# Mutating an antibody Fv against a DeoR-family transcriptional regulator

Target, a DeoR-family transcriptional regulator from Gammaproteobacteria (possibly a single domain): MTRQCIQQVHFSKAFIGIDGWQPETGFTGRDMMRTDVVNAVLEKECEAIVLTDSSKFGAVHSYSIGPVERFNRVITDSKIRASDLMYLEHSKLTVHVVDI

Starting antibody Fv: VH: DVQLQESGPSLVKPSQTLSLTCSVTGDSITRGIWSWIRKFPGNRLEYMGYVSYNGSTSYNPSLKSRISITRDTSKNQYYLDLNSVTTEDTATYYCANLGRGYWGQGTLVTVSA VL: DIVLTQSPATLSVTPGNSVSLSCRASQSVRFYLHWYQQKSHESPRLLIKYATTLESGIPSRFRGRGRGTRFRLSINSVETEDFGMYFCQQALEDSLTFGGGTKLEIK

Folding the sequences together gives this model.
């Protein structure tokens, strides 16, 4: 049901939650079913934007969300470490930091 | 196209403060991490420190007592101040954004009486 | 601070031969290690990011490998444009450091 419903909906932007990110593994999720829904959304012609708190950077979970090159931007909080910001930029992601 | 350009004096006397400016065009210094790096005679690179998107700084511990990196977001420039220089501070100084792969051309600063 | 030790300091090679450059970290940097090339009168250029990932536009004769504390940069069939300095750089957390460099020169 969920994958088929997503195929029939049009949108310009998708805000994607993640559970982990490392440069080697890319974005990851801890729940297979939720990750499958996210990957179905990524198949649509839309701008894909990661929206997450900074605690997720450095974590790795079982299910891939991707590929990394599908994404353009990351929105995260001001607790992000400078090294994680540099890693995201090395992956060609534009990072928007908001204060919390 | 993004460009970084170092400017400042090419000659500084011992015990003075070395002050350099990095002028950034084509991108905003309110995003990313903006660094200073130097290359000594003999081709050794040293990472000196950075100023970040929110104005926070991090410095090489060997320089921490002498270094200050600041910025002016209205001019889109960031700065290096290195106090109490000696002839051992003679180097080519680069400004850089390592995450995005931007480097200035470098400026040679000689510390000499 | 994490110290990166590069060896050899100088490596002489005839074009067409292959070489391997070493970088050793004083503590684990996992895979957060980058390789830069710097030719005379140029700024450094990123070759390899995250120990093994080739940067876009870099020839496939460059290969990075390693993890933890021991890393290598290999150049298969060295070309004349490859001569210059090579630096490793760790980016684990906010403590960034460069290795001392290896000079690659014509034999």
């Amino acid at each position: 049901m969920t994958r088929q419903c997503i195929q029939q909906v049009h949108f310009s932007k998708a805000f994607i939650g993640i559970d982990g990110w490392q440069p080697e593994t890319g974005f990851t999720g801890r729940d297979m079913m939720r990750t499958d829904v996210v990957n179905a959304v990524l198949e649509k012609e839309c701008e894909a934007i990661v929206l997450t708190d900074s605690s997720k950077f450095g974590a790795v979970h079982s299910y891939s969300i991707g590929p990394v090159e599908r994404f353009n931007r990351v929105i995260t909080d001001s607790k992000i470490r400078a090294s994680d910001l540099m890693y995201l930029e090395h992956s060609k992601l534009t990072v928007h930091v908001v204060d919390i | 196209d993004v460009q970084l350009q170092e400017s400042g004096p090419s000659l500084v006397k011992p015990s003075q403060t070395l002050s350099l400016t990095c002028s950034v065009t084509g991108d905003s210094i309110t995003r990313g991490i903006w660094s200073w790096i130097r290359k000594f005679p003999g081709n050794r690179l040293e990472y000196m420190g950075y100023v970040s998107y929110n104005g926070s700084t991090s410095y090489n511990p060997s320089l921490k007592s002498r270094i200050s990196i600041t910025r002016d977001t209205s001019k889109n420039q960031y700065y290096l101040d290195l106090n109490s220089v000696t002839t051992e501070d003679t180097a080519t100084y680069y400004c850089a954004n390592l995450g995005r792969g931007y480097w200035g051309q470098g400026t040679l600063v000689t510390v000499s009486a | 601070d994490i110290v990166l030790t590069q060896s050899p300091a100088t490596l002489s090679v005839t074009p067409g031969n292959s070489v391997s450059l070493s970088c050793r970290a004083s503590q684990s940097v996992r895979f957060y290690l980058h390789w830069y090339q710097q030719k005379s009168h140029e700024s450094p250029r990123l070759l390899i990011k995250y120990a093994t990932t080739l940067e876009s536009g870099i020839p496939s004769r460059f290969r990075g490998r390693g993890r933890g504390t021991r890393f290598r940069l290999s150049i298969n069939s060295v070309e004349t444009e490859d001569f210059g300095m090579y630096f490793c750089q760790q980016a684990l957390e906010d403590s960034l450091t460069f290795g001392g460099g290896t000079k690659l020169e014509i034999k």

The site centres on the target's helical stretch from A82 to H90, with P23 and E24 on one flank and I80 and V97 on the other. In the starting design, heavy-chain I33 and Y53 cover a hydrophobic surface around target L85, while light-chain F31 and Y50 lie against target P23. Both chains meet target H90, and salt bridges reach target E24, E89 and K92.

Every structure and binding effect described here is computed, not measured. Residues are numbered sequentially along each chain.

## 1. Heavy-chain G99L

Heavy-chain G99L ranks far lower than the starting design, which remains the running best. The glycine, in CDR-H3, forms a backbone-to-backbone hydrogen bond with target H90. With leucine, the complex cannot be modelled reliably. A branched side chain probably lacks room so close to the helix.

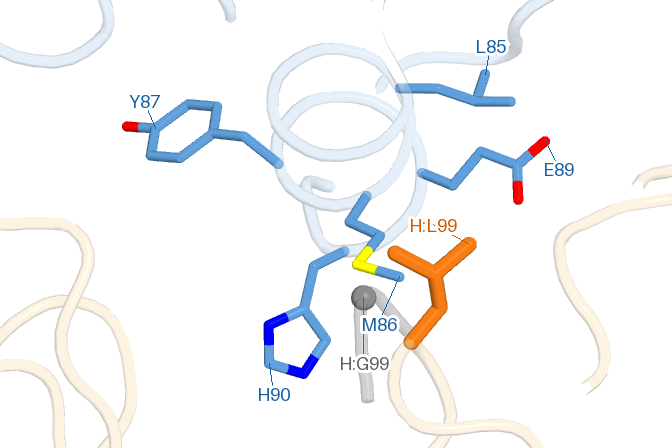
Heavy-chain G99L beside target M86, E89 and H90, with the old side chain gray, the new one orange and target residues blue. These views use one predicted model apiece and draw its polar contacts as dashes; the text counts only contacts that most of the models share.

## 2. Heavy-chain G32H and light-chain L92T

With heavy-chain G32H and light-chain L92T, computed binding goes down. Heavy-chain G32 only grazes target L85 and E89, and light-chain L92 just brushes target S83. The mutant has no dependable binding geometry. Histidine may crowd the space beside the glycine, but the two effects cannot be separated.

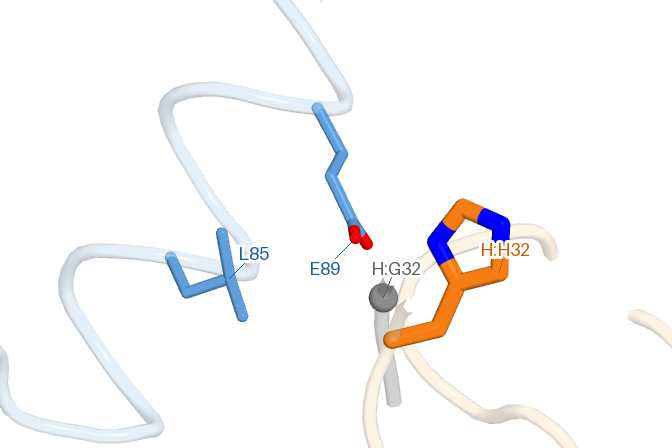
Heavy-chain G32H near target L85 and E89.

## 3. Heavy-chain Y53H and light-chain D94E

Heavy-chain Y53H with light-chain D94E is expected to reduce affinity. The tyrosine hydrogen-bonds to the backbone of target I80 and rests on L85 and V97, while the aspartate bonds to the backbone of target A82. The mutant's placement is uncertain. Shortening one side chain and lengthening the other could upset either hydrogen bond.

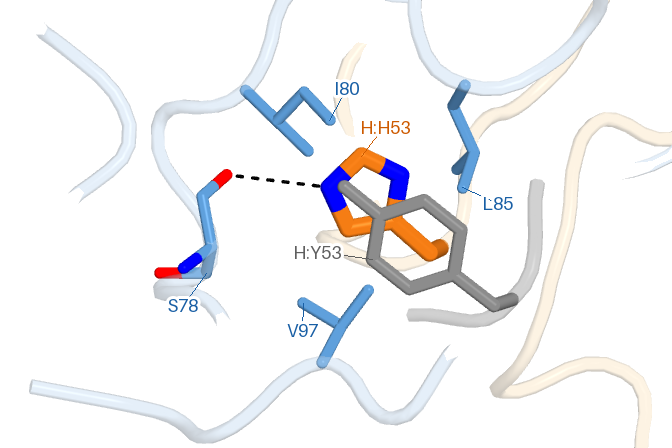
Heavy-chain Y53H among target I80, L85 and V97.

## 4. Light-chain Y32F and E93D

Light-chain Y32F and E93D rank about level with the running best and are not kept. Phenylalanine lies against target P23 as tyrosine does, suggesting that the hydroxyl adds little. Neither acidic side chain at light-chain position 93 makes a lasting contact.

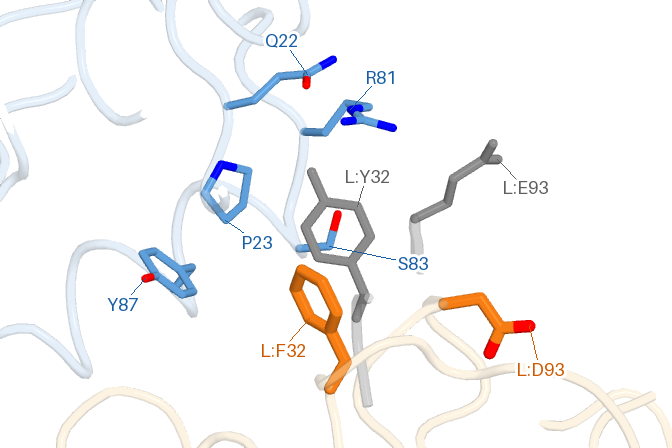
Light-chain Y32F and E93D, with target P23, R81 and S83.

## 5. Heavy-chain G99R and light-chain D94T

Computed binding drops sharply with heavy-chain G99R and light-chain D94T. The original residues hydrogen-bond to the backbone of target H90 and A82, respectively, and the mutant yields no trustworthy complex. Crowding by arginine would agree with trial 1, although the loss of the aspartate may contribute.

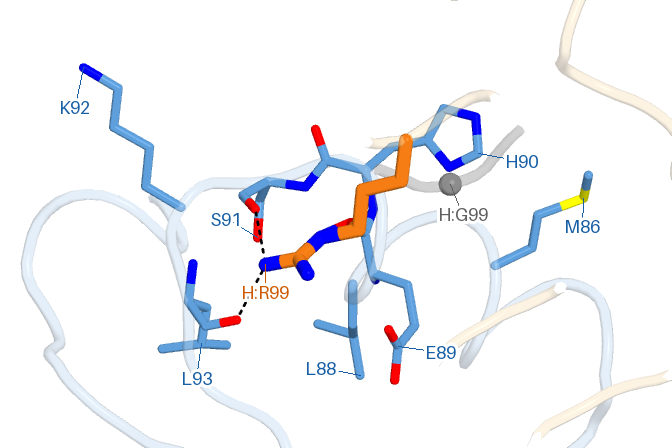
Heavy-chain G99R beside target M86, E89, H90 and K92.

## 6. Light-chain Y50H and D94E

The combination of light-chain Y50H and D94E ranks lower. This CDR-L2 tyrosine touches target P23, Y87 and H90, and hydrogen-bonds to H90 and the Y87 backbone. The mutant cannot be placed with confidence. Histidine may be too short to span these partners, but D94E, shared with trial 3, could also account for the decline.

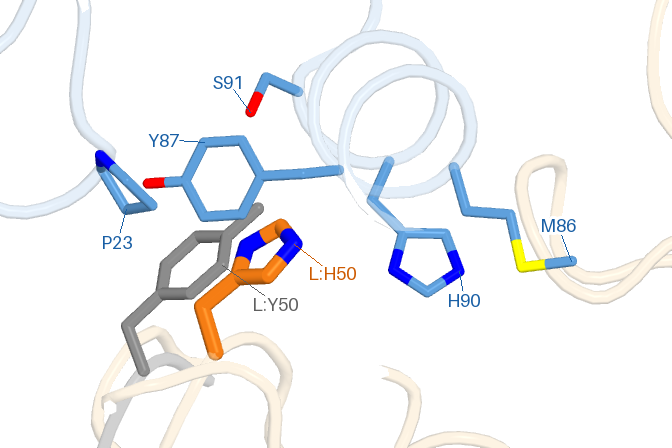
Light-chain Y50H among target P23, Y87 and H90.

## 7. Light-chain K49Q

Light-chain K49Q leaves computed binding essentially unchanged, so the starting design stays. This framework lysine hydrogen-bonds to the backbone of target H90 but sits near the like charge of target K92. Glutamine removes that repulsion and lies against target Y87 and H90, without the backbone bond. Light-chain E55 gains a hydrogen bond to target H90 as heavy-chain L98 loses one, so gains and losses may cancel.

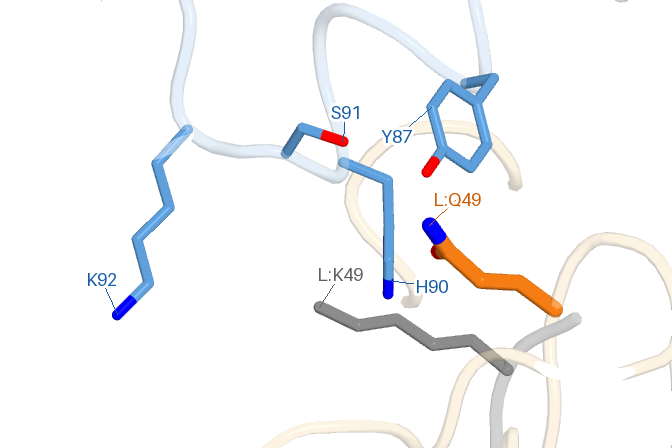
Light-chain K49Q near target Y87, H90 and K92.

## 8. Heavy-chain G99S and light-chain E55N

Heavy-chain G99S with light-chain E55N ranks higher and becomes the running best. Serine gives up the glycine's backbone bond to target H90, but nestles against M86 and H90 and hydrogen-bonds to E89. Asparagine loses the glutamate's salt bridge to target K92 and finds no stable partner.

Elsewhere, light-chain F31 reaches target Y87, heavy-chain Y50 eases off target A82, and heavy-chain L98 loses its bond to target H90. A small polar residue plausibly fits where leucine and arginine seem too large, though neither mutation is tested alone.

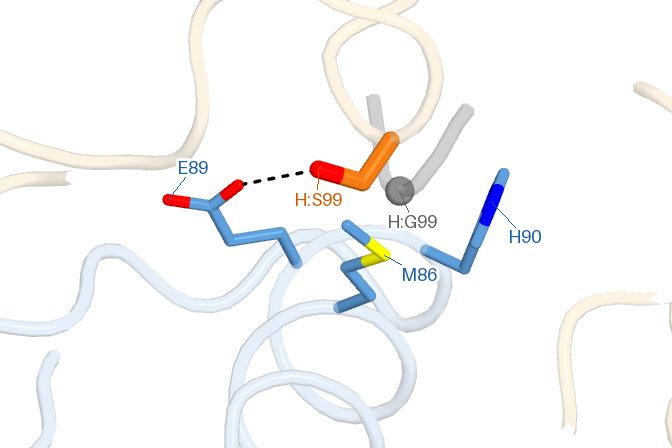
Heavy-chain G99S beside target M86, E89 and H90.

## 9. Heavy-chain R31I and Y53R

Heavy-chain R31I and Y53R are expected to reduce affinity greatly. The original arginine only skims target T94, V95 and H96, whereas the tyrosine bonds to the target I80 backbone and covers L85 and V97. No reliable complex emerges. A charged side chain may suit that hydrophobic patch poorly, but R31I could share responsibility.

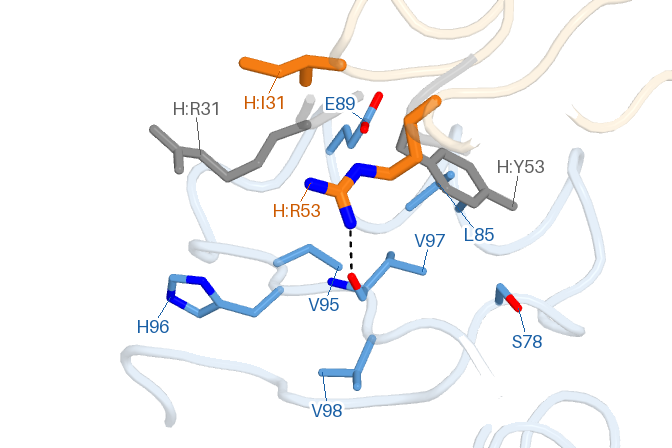
Heavy-chain Y53R and R31I, with target L85, V95, H96 and V97.

## 10. Heavy-chain N54D and light-chain K49R

Together, heavy-chain N54D and light-chain K49R rank much lower. Aspartate, like asparagine, hardly meets target S78. Arginine still touches target H90 but loses the lysine's hydrogen bond to its backbone. Meanwhile, heavy-chain I33 gains contact with target A82, and light-chain H34 and Y50 with target H90. These contacts do not explain so large a fall.

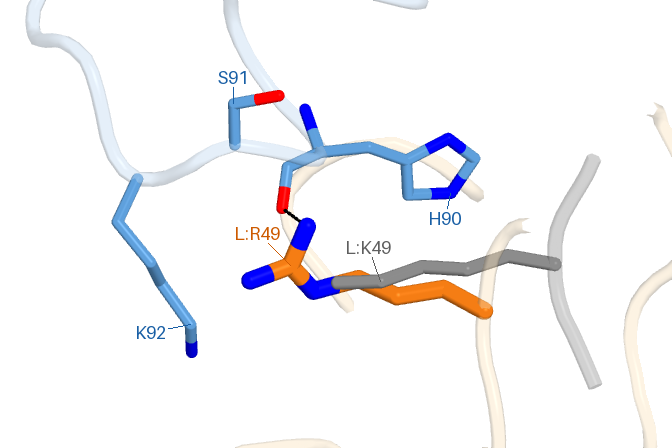
Light-chain K49R near target H90, S91 and K92.

## 11. Heavy-chain I33V

Computed binding goes down with heavy-chain I33V. Valine keeps the isoleucine's contact with target M86 and adds A82. Heavy-chain Y53 also reaches target I80, and heavy-chain N54 bonds to the target S78 backbone. The added contacts do not account for the result; the larger isoleucine may simply fill this hydrophobic space better.

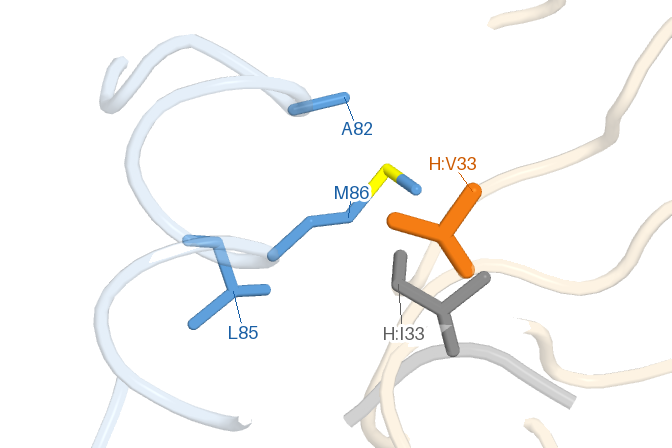
Heavy-chain I33V beside target A82, L85 and M86.

## 12. Heavy-chain G32R and Y50F

The heavy-chain pair G32R and Y50F ranks far below the running best. The glycine lies at the edge of target L85 and E89, and the tyrosine only brushes target A82. The mutant's position on the target is unresolved. As in trial 2, bulk in place of the glycine is a plausible cause, though the lost tyrosine hydroxyl may matter too.

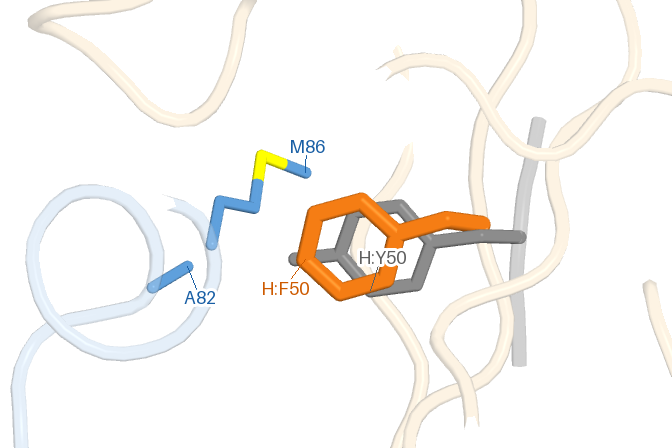
Heavy-chain Y50F near target A82 and M86.

## 13. Heavy-chain S52D

Heavy-chain S52D is expected to enhance affinity and is carried forward. Neither serine nor aspartate has a steady contact with the target. Next to it, heavy-chain Y53 gains packing against target I80, and heavy-chain N54 gains a hydrogen bond to the target S78 backbone. Aspartate may help shape CDR-H2, but the same contacts appear in trial 11, so they cannot be the whole explanation.

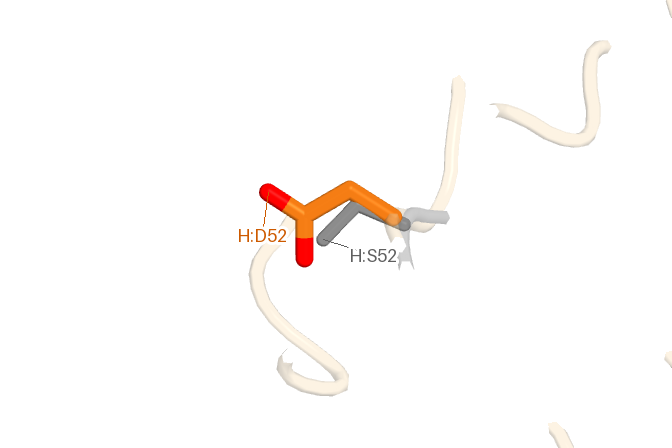
Heavy-chain S52D, with no target residue close enough to be drawn.

## 14. Heavy-chain Y53L and L98T

With heavy-chain Y53L and L98T, the design ranks lower. Leucine at position 53 touches target S78 and V97 but loses the tyrosine's hold on I80 and L85, including the hydrogen bond. Position 98 only grazes target H90 before and after. Heavy-chain Y50 gains contact with target A82 and M86, and light-chain L96 with M86, but these apparently cannot make up for the missing ring and hydroxyl.

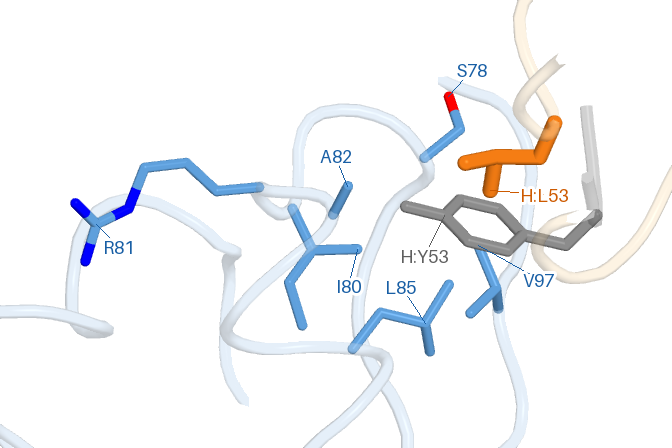
Heavy-chain Y53L among target S78, I80, L85 and V97.

## 15. Heavy-chain N54G and light-chain F31G

Heavy-chain N54G and light-chain F31G send computed binding steeply down. The asparagine hydrogen-bonds to the target S78 backbone, and the phenylalanine covers target P23, E24 and Y87. No credible complex is predicted without them. Glycine removes a side chain at each flank of the site and may also loosen both loops.

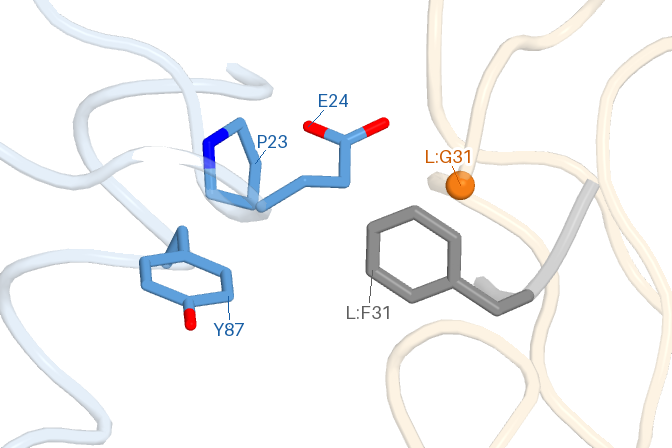
Light-chain F31G near target P23, E24 and Y87.

## 16. Heavy-chain L98T and G101E

Computed binding goes up with heavy-chain L98T and G101E, and both join the running best. Threonine, like leucine, scarcely reaches target H90. Glutamate replaces a glycine with no steady contact and forms a salt bridge with target K92, which lost its acidic partner in trial 8. Heavy-chain Y53 also gains contact with target A82, and light-chain L96 with target M86. The salt bridge is a likely contributor, but G101E is not tested without L98T.

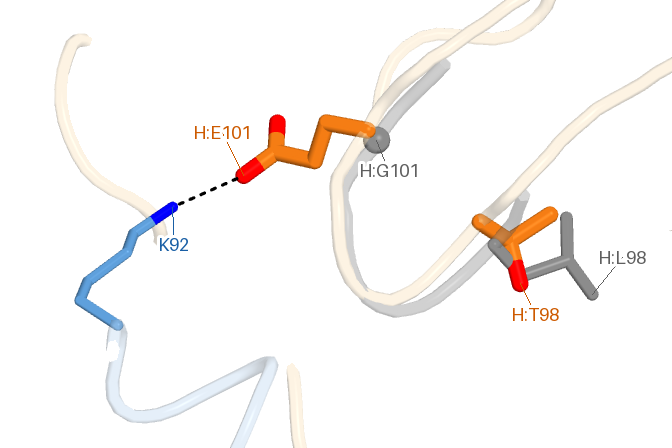
Heavy-chain L98T and G101E, with target K92.

## 17. Heavy-chain G32T and light-chain Y32K

A large loss of affinity is predicted for heavy-chain G32T with light-chain Y32K. Threonine adds a hydrogen bond to target E89, while lysine loses the tyrosine's faint contact with target P23. Heavy-chain I33, Y50 and Y53 pick up target L85, M86 and S78, respectively. The contacts leave the decline unexplained. CDR-H1 may need glycine's backbone freedom, or the lysine may be poorly accommodated.

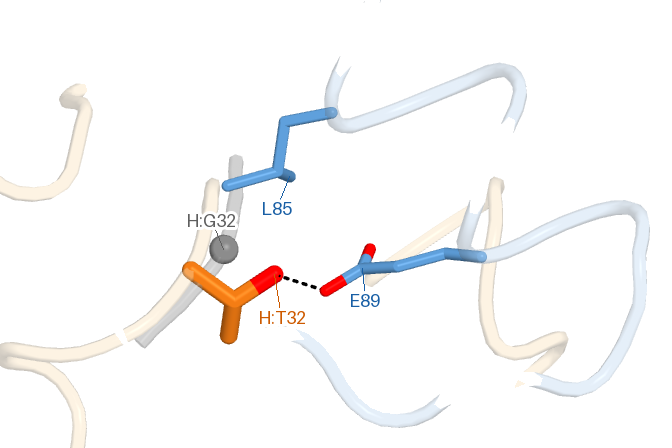
Heavy-chain G32T near target L85 and E89.

## 18. Heavy-chain Y50Q and light-chain L96Y

Heavy-chain Y50Q with light-chain L96Y ranks lower and is not retained. Glutamine loses the tyrosine's marginal contact with target A82. The new light-chain tyrosine rests on target M86 as leucine does, and heavy-chain I33 gains target L85. These small shifts offer no clear cause, though either mutation might disturb packing between the antibody chains.

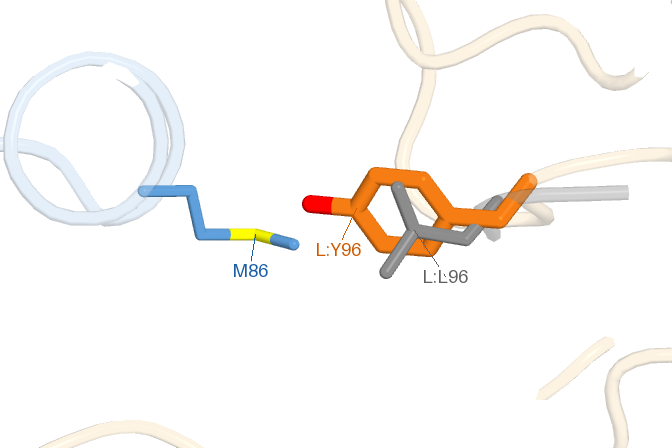
Light-chain L96Y beside target M86.

## The final design and what the target favors

The overall best is the design from trial 16, carrying heavy-chain S52D, L98T, G99S and G101E and light-chain E55N. It ranks far higher than the start, and its interface is predicted with confidence.

Final sequence: VH: DVQLQESGPSLVKPSQTLSLTCSVTGDSITRGIWSWIRKFPGNRLEYMGYVDYNGSTSYNPSLKSRISITRDTSKNQYYLDLNSVTTEDTATYYCANTSREYWGQGTLVTVSA VL: DIVLTQSPATLSVTPGNSVSLSCRASQSVRFYLHWYQQKSHESPRLLIKYATTLNSGIPSRFRGRGRGTRFRLSINSVETEDFGMYFCQQALEDSLTFGGGTKLEIK

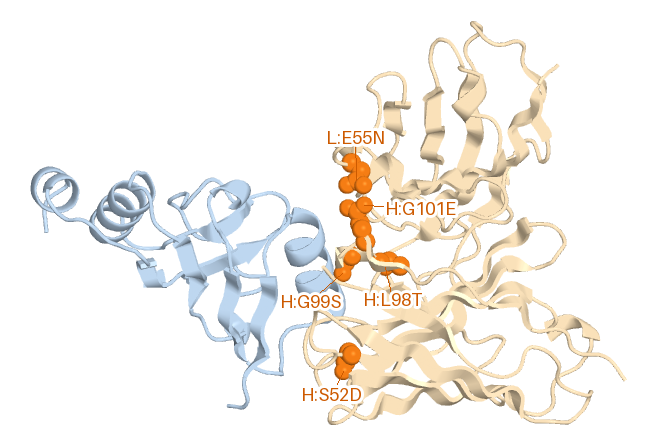
The final complex, with the target pale blue, the binder pale orange and side chains that differ from the start as orange spheres.

The predictions favor hydrophobic cover for the target helix, from heavy-chain I33 and light-chain L96 on target M86, and from light-chain F31 on the P23 loop. They also favor tyrosines that both pack and hydrogen-bond: heavy-chain Y53 on target I80, A82, L85 and V97, and light-chain Y50 on target Y87 and H90.

Around this core, the models favor a small polar residue at heavy-chain 99, facing target E89, and an acid at heavy-chain 52, which appears to act indirectly. Heavy-chain N54 and light-chain K49 bond to the target backbone, although glutamine serves about as well at light-chain 49. Complementary charges line the rim, with heavy-chain E101 meeting target K92 and light-chain R30 meeting target E24.

The predictions disfavor bulk at heavy-chain 99 and valine at heavy-chain 33. Replacing heavy-chain G32 or Y53, or light-chain F31, Y50 or D94, also looks unfavorable, though that evidence comes only from paired mutations.